# Reading an antibody interface on the antitoxin PezA

## How the starting design sits

Let's begin with the two partners. The target is PezA, the antitoxin half of a bacterial toxin–antitoxin pair, and the binder is an antibody Fv, one heavy-chain and one light-chain variable domain. Residue numbers simply run in sequence along each chain.

Target sequence, PezA: MILGERIKLLRKTLNLSQSEFGKKLGITESAVCSYENNRRIPSEQVIMAICREFNVNRPWLMDDEKNDMFLPEPIGILDELIVQYNLNDTEMEILKNYLALSITEREEFIKTLKKIF

Starting design, heavy and light chains: VH: QVQLVQSGAEVKKPGASVKVSCRASGYTFTKYFISWVRQAPGQGLEWMGWISPKSGKTDYSQKLQGRVTMTTDTSTNTVYMELRTLQSDDTAVYYCARINLYYYPYGYGNGFGVWGQGTTVTVSS VL: DVVMTQSPLSLPVTLGQPASISCRSSQSLEDDFGNNYLNWFQQGPGQSPRRLIYKASNRASGVPDRFSGSGSGTDFTLKISRVEAEDVGVYYCMQLFEMPFTFGGGTKVEIK

Every structure and every verdict on binding in this talk comes from computation; nothing has been measured.

Look first at the heavy chain. Lys54 and Lys57, both in the H2 loop, form salt bridges with the target's Asp63 and Glu5, and Lys54 also hydrogen-bonds to the backbone of Asp63. In H3, Leu101 rests on the target's Ile41, Tyr102 covers Leu3 and Met62, and Tyr103 sits by Ser43 and Glu44.

The light chain takes the other side. In L1, Asp32 and Phe33 lie against the target's Ile27, Phe33 reaches Gln45 and Val46 as well, and Asn35 hydrogen-bonds to Gln45. In L3, Phe97 lies over Arg40, Glu98 pairs with Arg39, and Met99 joins Arg39 backbone to backbone.

So the target offers greasy patches, exposed arginines and a few acids. In each round, changes are made to the best design so far, which I call the parent. Try guessing each result before I give it.

## Heavy-chain Tyr102 and the light-chain L1 loop

Our opening round makes two changes, heavy-chain Y102W and light-chain F33R. In the parent, Tyr102 touches the target's Leu3 and Met62, while Phe33 touches Ile27, Gln45 and Val46. The double variant is a far poorer predicted binder, and the parent stays. The model finds no reliable placement for it, so there are no new contacts to read. One likely factor is that F33R puts a positive charge where an aromatic ring met Ile27 and Val46, but the round cannot separate the two changes.

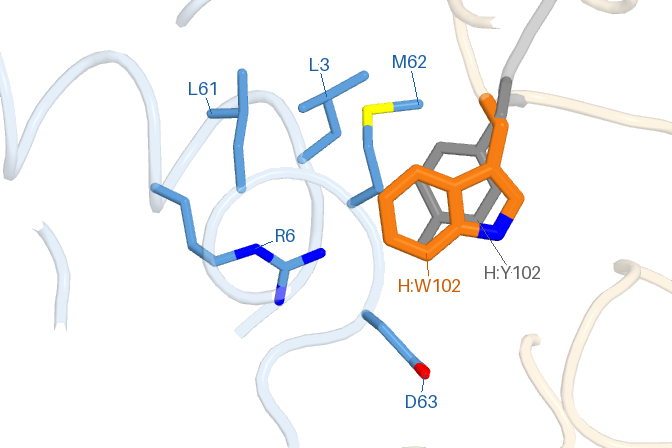
Heavy-chain Y102W laid onto the earlier design's pose, with the old side chain gray, the new one orange, and target residues Leu3, Arg6, Leu61, Met62 and Asp63 blue. Throughout, dashed lines are the polar contacts of just the one model drawn; a bond that most other predictions lack is treated as absent in the text.

Next come heavy-chain Y102L and light-chain D32A. Tyr102 still covers the target's Leu3 and Met62, and Asp32 sits against Ile27. By the score this variant is far inferior, so the parent is unchanged. Again the predicted pose is too uncertain to interpret. Both replacements are smaller and less polar than what they replace, which may cost contact, though neither is tested alone.

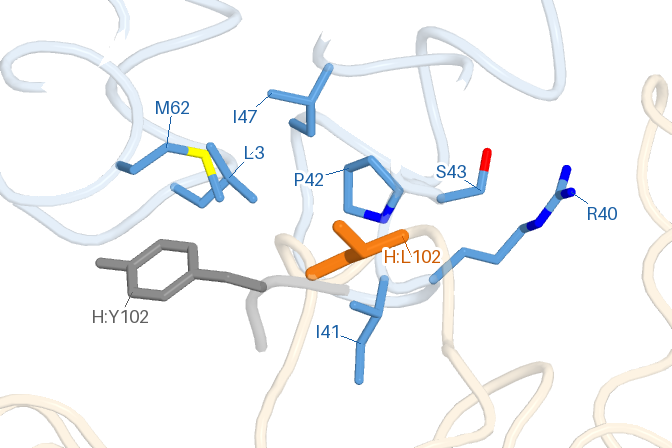
Heavy-chain Y102L laid onto the earlier design's pose, with target residues Leu3, Arg40, Ile41, Pro42, Ser43, Ile47 and Met62.

## The light chain across L1 and L3

Now a single change in L1: light-chain Y37W. The parent's Tyr37 makes only slight contact with the target's Ile41 and Ser43. With tryptophan there, the design is a better predicted binder and becomes the new parent. Trp37 lies firmly against Ile41, Pro42 and Ser43, and the unchanged Asp32 gains a side-chain hydrogen bond to the backbone of Thr28. Tryptophan's larger aromatic surface probably suits this partly greasy stretch.

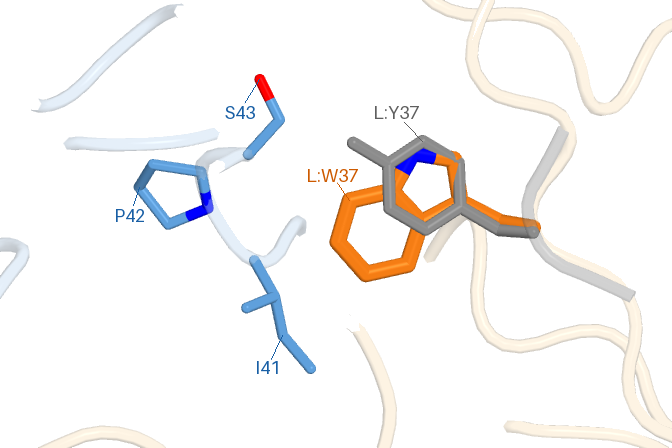
Light-chain Y37W, with the old binder laid onto the new pose, beside target residues Ile41, Pro42 and Ser43.

We move to L3 for light-chain F97D, also on its own. Phe97 lies over the target's Arg40. You might expect an acid to do well beside an arginine, or you might miss the ring. The result is far inferior by the score, and Phe97 remains. No dependable pose emerges, so we cannot see what Asp97 does. The likely inference is that opposite charge does not make up for the lost aromatic bulk.

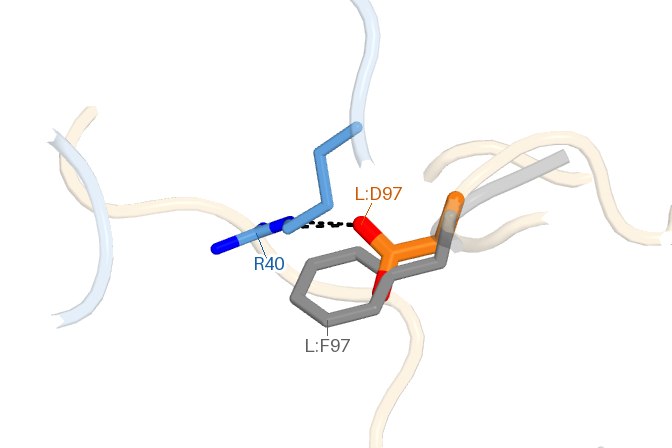
Light-chain F97D near target residue Arg40.

Back in L1, the change is light-chain D32N, one of the gentlest swaps available. Asp32 touches the target's Ile27 and hydrogen-bonds to the backbone of Thr28. Even so, the asparagine version is a far poorer predicted binder, and the parent keeps its aspartate. The pose is again unreliable. Since the two side chains are nearly the same size, the lost negative charge is the natural suspect.

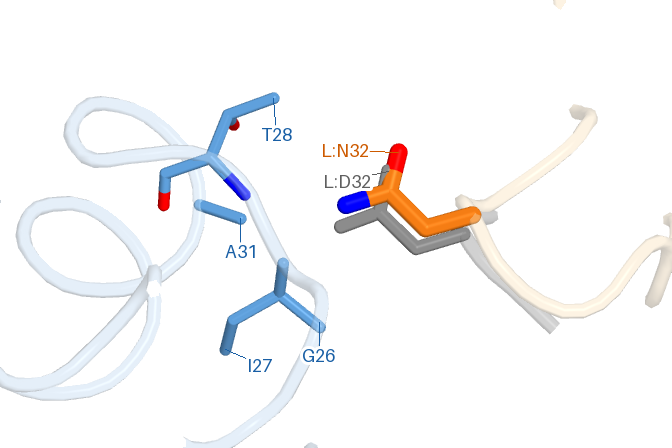
Light-chain D32N near target residues Gly26, Ile27, Thr28 and Ala31.

## Heavy-chain H3 and the H2 loop

This round pairs heavy-chain Y102H with heavy-chain Y104R. In this parent's model, Tyr102 is only lightly in contact with the target's Leu3, Met62 and Asp63, and Tyr104 has no lasting contact with the target. The pair is far inferior by the score and is not kept. Yet His102 keeps the same light contacts, and Arg104 finds none. The contacts do not explain the drop, nor do they say which change causes it.

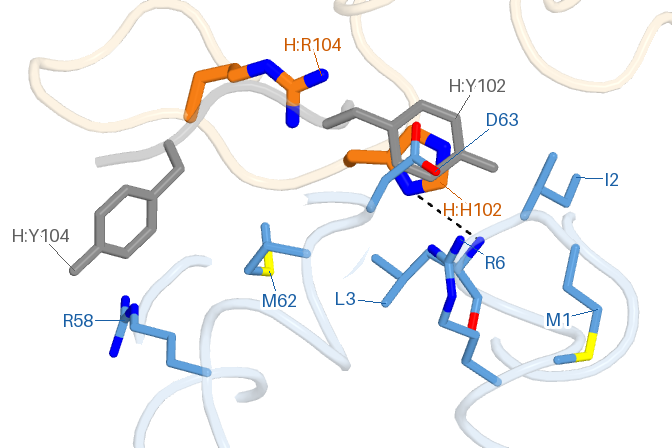
Heavy-chain Y102H and Y104R, with target residues Met1, Ile2, Leu3, Arg6, Arg58, Met62 and Asp63.

Two more heavy-chain changes follow: S55Y in H2 and G111P in H3. Ser55 just grazes the target's Ile2, and Gly111 has no steady contact. Together they give a better predicted binder, and both are carried into the new parent. Tyr55 now lies over Met1 and Ile2 and hydrogen-bonds to Arg6, while Pro111 lightly meets Ile41. A ring that also carries a polar group plausibly fits this mixed patch, but the share owed to G111P is unknown.

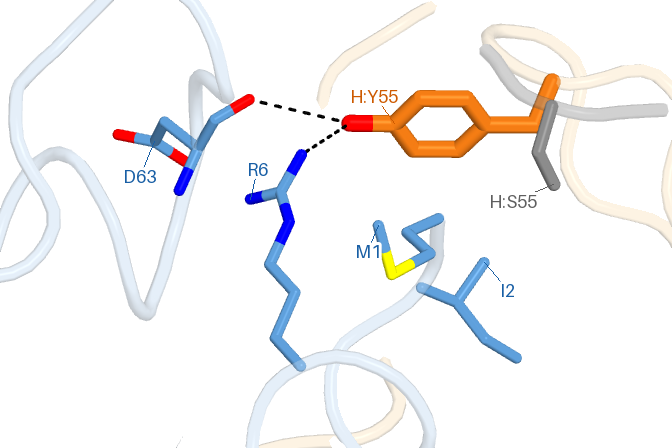
Heavy-chain S55Y near target residues Met1, Ile2, Arg6 and Asp63.

Here we have one change on each chain: heavy-chain K57R and light-chain D31W. Lys57 covers the target's Ile2 and forms a salt bridge with Glu5; Asp31 has only passing contact with Arg40 and Ser43. This variant is a far poorer predicted binder, so neither change is kept. The pose is not trustworthy enough to show new contacts. Arginine preserves the positive charge, so the bulky tryptophan in place of a small acid may be the larger disturbance, but that remains a guess.

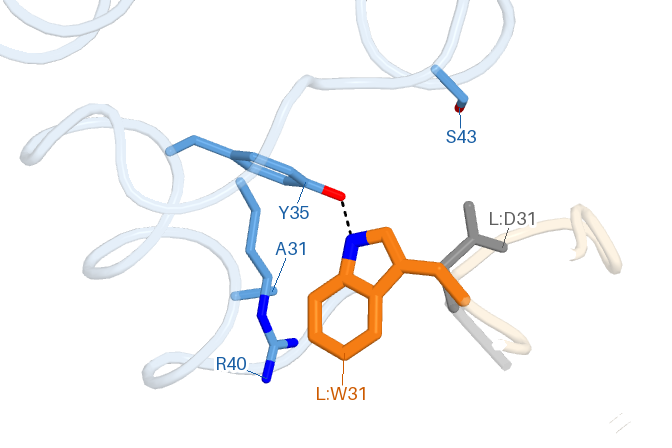
Light-chain D31W near target residues Ala31, Tyr35, Arg40 and Ser43.

Staying with the heavy chain, we take F33E in H1 and Y55P in H2. Phe33 rests on the target's Ile2, and Tyr55 holds Met1, Ile2 and Arg6 as before. By the score the double variant is far inferior, and the parent stands. Glu33 has no steady contact with the target, and Pro55 keeps Ile2 but loses both Met1 and the hydrogen bond to Arg6. Swapping two aromatic rings for a charged chain and a small one likely strips this greasy corner of cover.

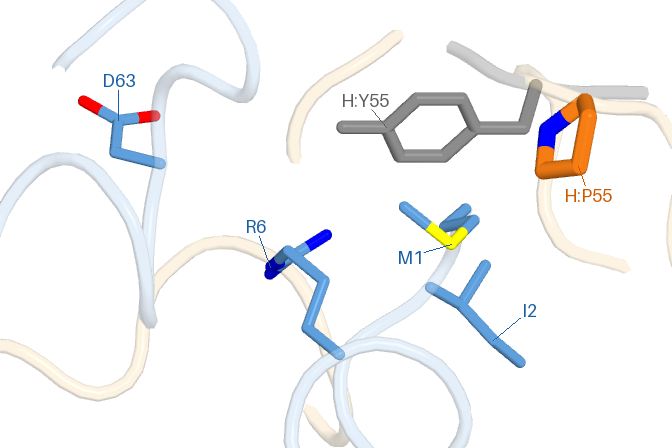
Heavy-chain Y55P near target residues Met1, Ile2, Arg6 and Asp63.

## The H3 loop and its light-chain neighbours

Two H3 tyrosines become acids in this round, heavy-chain Y103D and Y106D. In the parent's model, Tyr103 lightly touches the target's Ile41, Pro42 and Glu44, while Tyr106 has no steady contact. Would you give up two rings here? The double change is a better predicted binder, and it becomes the parent. Asp103 sits against Ser43, Asp106 still makes no steady contact, and the light chain's Glu98 gains a salt bridge with Arg40. A small polar side chain may simply suit Ser43 better than a ring, though the two changes are never separated.

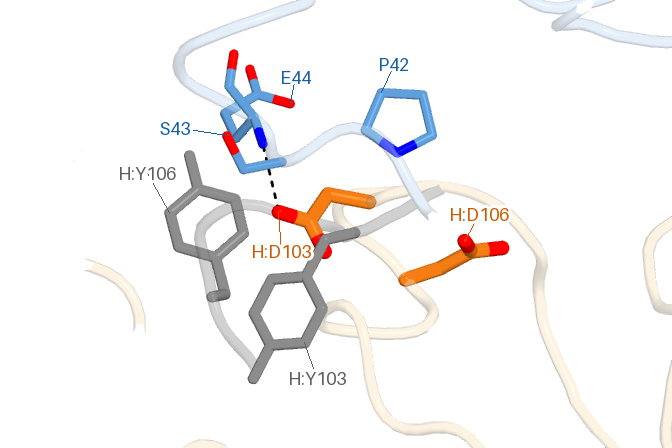
Heavy-chain Y103D and Y106D, with target residues Pro42, Ser43 and Glu44.

Still in H3, the changes are heavy-chain P105S and N110T. Neither parent residue has a steady contact with the target. The score comes out about level, and the parent is retained. Ser105 brushes the target's Glu44, Thr110 touches nothing steadily, and the unchanged Leu101 picks up Asn38. Side chains this far out of the contact probably have little to lose or gain.

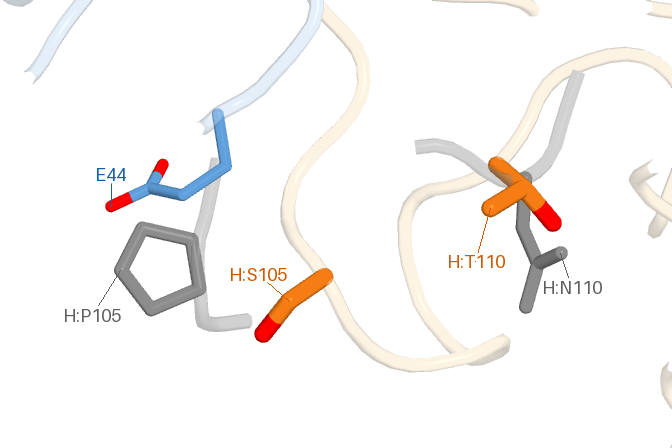
Heavy-chain P105S and N110T, with the old binder laid onto the new pose, near target residue Glu44.

Heavy-chain Y102W returns, this time with light-chain D32P. Tyr102 covers the target's Leu3 and Met62; Asp32 touches Ile27 and hydrogen-bonds to the backbone of Thr28. The variant is a poorer predicted binder and is set aside. Trp102 keeps Met62 but not Leu3, and Pro32 keeps Ile27 but not the hydrogen bond. Elsewhere, light-chain Phe33 loses Ile27, Phe101 loses Ile41, and Glu98 gains contact with Arg40. Proline's side chain cannot form the hydrogen bond that Asp32 makes, which is one probable cost among several.

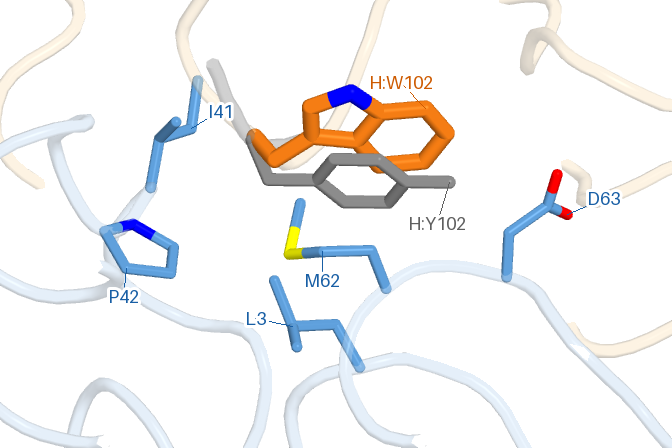
Heavy-chain Y102W near target residues Leu3, Ile41, Pro42, Met62 and Asp63.

Over in L3, light-chain F97L is paired with F101S. Phe97 lies on the target's Arg40, and Phe101 on Ile41. The pair is inferior by the score, and the parent holds. Leu97 still covers Arg40, but Ser101 has no steady contact. Glu98 gains a hydrogen bond to Ser34 and loses its packing against Arg39, while heavy-chain Lys57 loses packing against Glu5. Serine is small and polar, so the loss of greasy contact with Ile41 is a reasonable suspect.

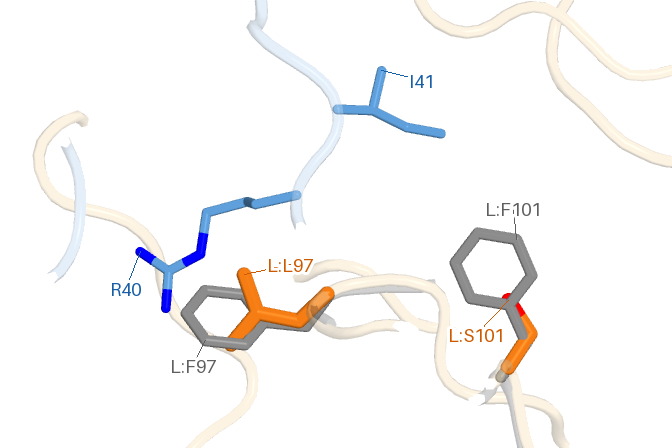
Light-chain F97L and F101S near target residues Arg40 and Ile41.

Consider, then, heavy-chain N100Q and G113A, both in H3. Asn100 only skims the target's Ile41, and Gly113 has no steady contact. The score hardly moves, and the parent stays. Gln100 skims Ile41 just as before, and Ala113 still meets nothing steadily. Small changes in size at spots that contribute little contact probably matter little.

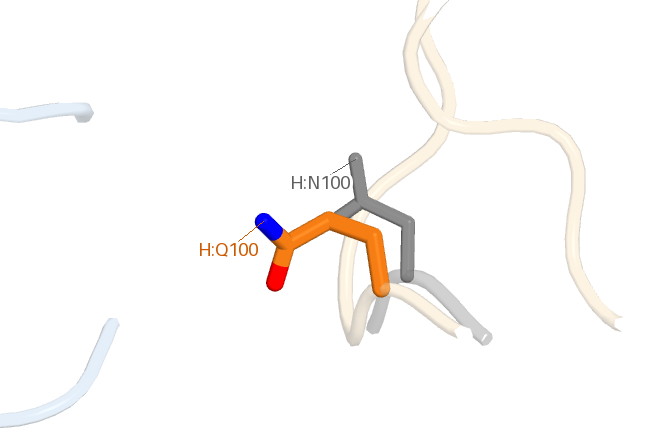
Heavy-chain N100Q, with no target residue close enough to be drawn.

## What this target wants from a binder

The best design is therefore the parent from the Y103D and Y106D round, which also carries light-chain Y37W and heavy-chain S55Y and G111P. It is a far better predicted binder than the starting design.

Best design, heavy and light chains: VH: QVQLVQSGAEVKKPGASVKVSCRASGYTFTKYFISWVRQAPGQGLEWMGWISPKYGKTDYSQKLQGRVTMTTDTSTNTVYMELRTLQSDDTAVYYCARINLYDYPDGYGNPFGVWGQGTTVTVSS VL: DVVMTQSPLSLPVTLGQPASISCRSSQSLEDDFGNNWLNWFQQGPGQSPRRLIYKASNRASGVPDRFSGSGSGTDFTLKISRVEAEDVGVYYCMQLFEMPFTFGGGTKVEIK

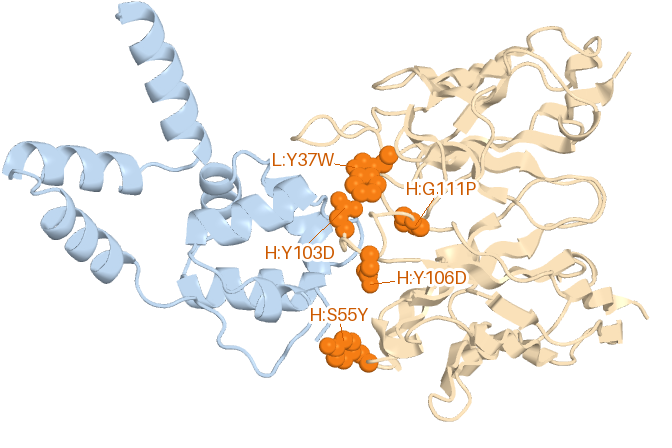
The whole final complex, target pale blue and binder pale orange, with side chains that differ from the start shown as orange spheres.

What do the predictions favor? On the light chain, they favor an acid at position 32, touching Ile27 and bonding to the Thr28 backbone. Asparagine alone does far worse there, and alanine and proline also fail to help, though only in pairs. They favor tryptophan at 37, against Ile41 and Ser43, and phenylalanine at 97, over Arg40. Aspartate alone is costly at 97; leucine keeps the contact, but its paired test leaves its value unclear. Phenylalanines at 33 and 101 cover Ile27 and Ile41, and their polar replacements appear only in losing pairs. Glu98 suits the arginines at 39 and 40.

On the heavy chain, aromatic residues at 33 and 55 suit Met1 and Ile2, with Tyr55 also bonding to Arg6. Tyrosine at 102 outlasts tryptophan, leucine and histidine, yet never in a clean single test. Lysines at 54 and 57 answer the acids Asp63 and Glu5; Lys54 is never varied, and arginine at 57 is tried only beside another change. Aspartates at 103 and 106 are favored as a pair.

What to avoid, then, is trading the greasy cover over Met1, Ile2, Ile27 or Ile41 for charged or small polar groups, or neutralizing light-chain Asp32. Heavy-chain positions 100, 105, 110 and 113 look tolerant of the mild changes tried, so they promise little gain from similar swaps.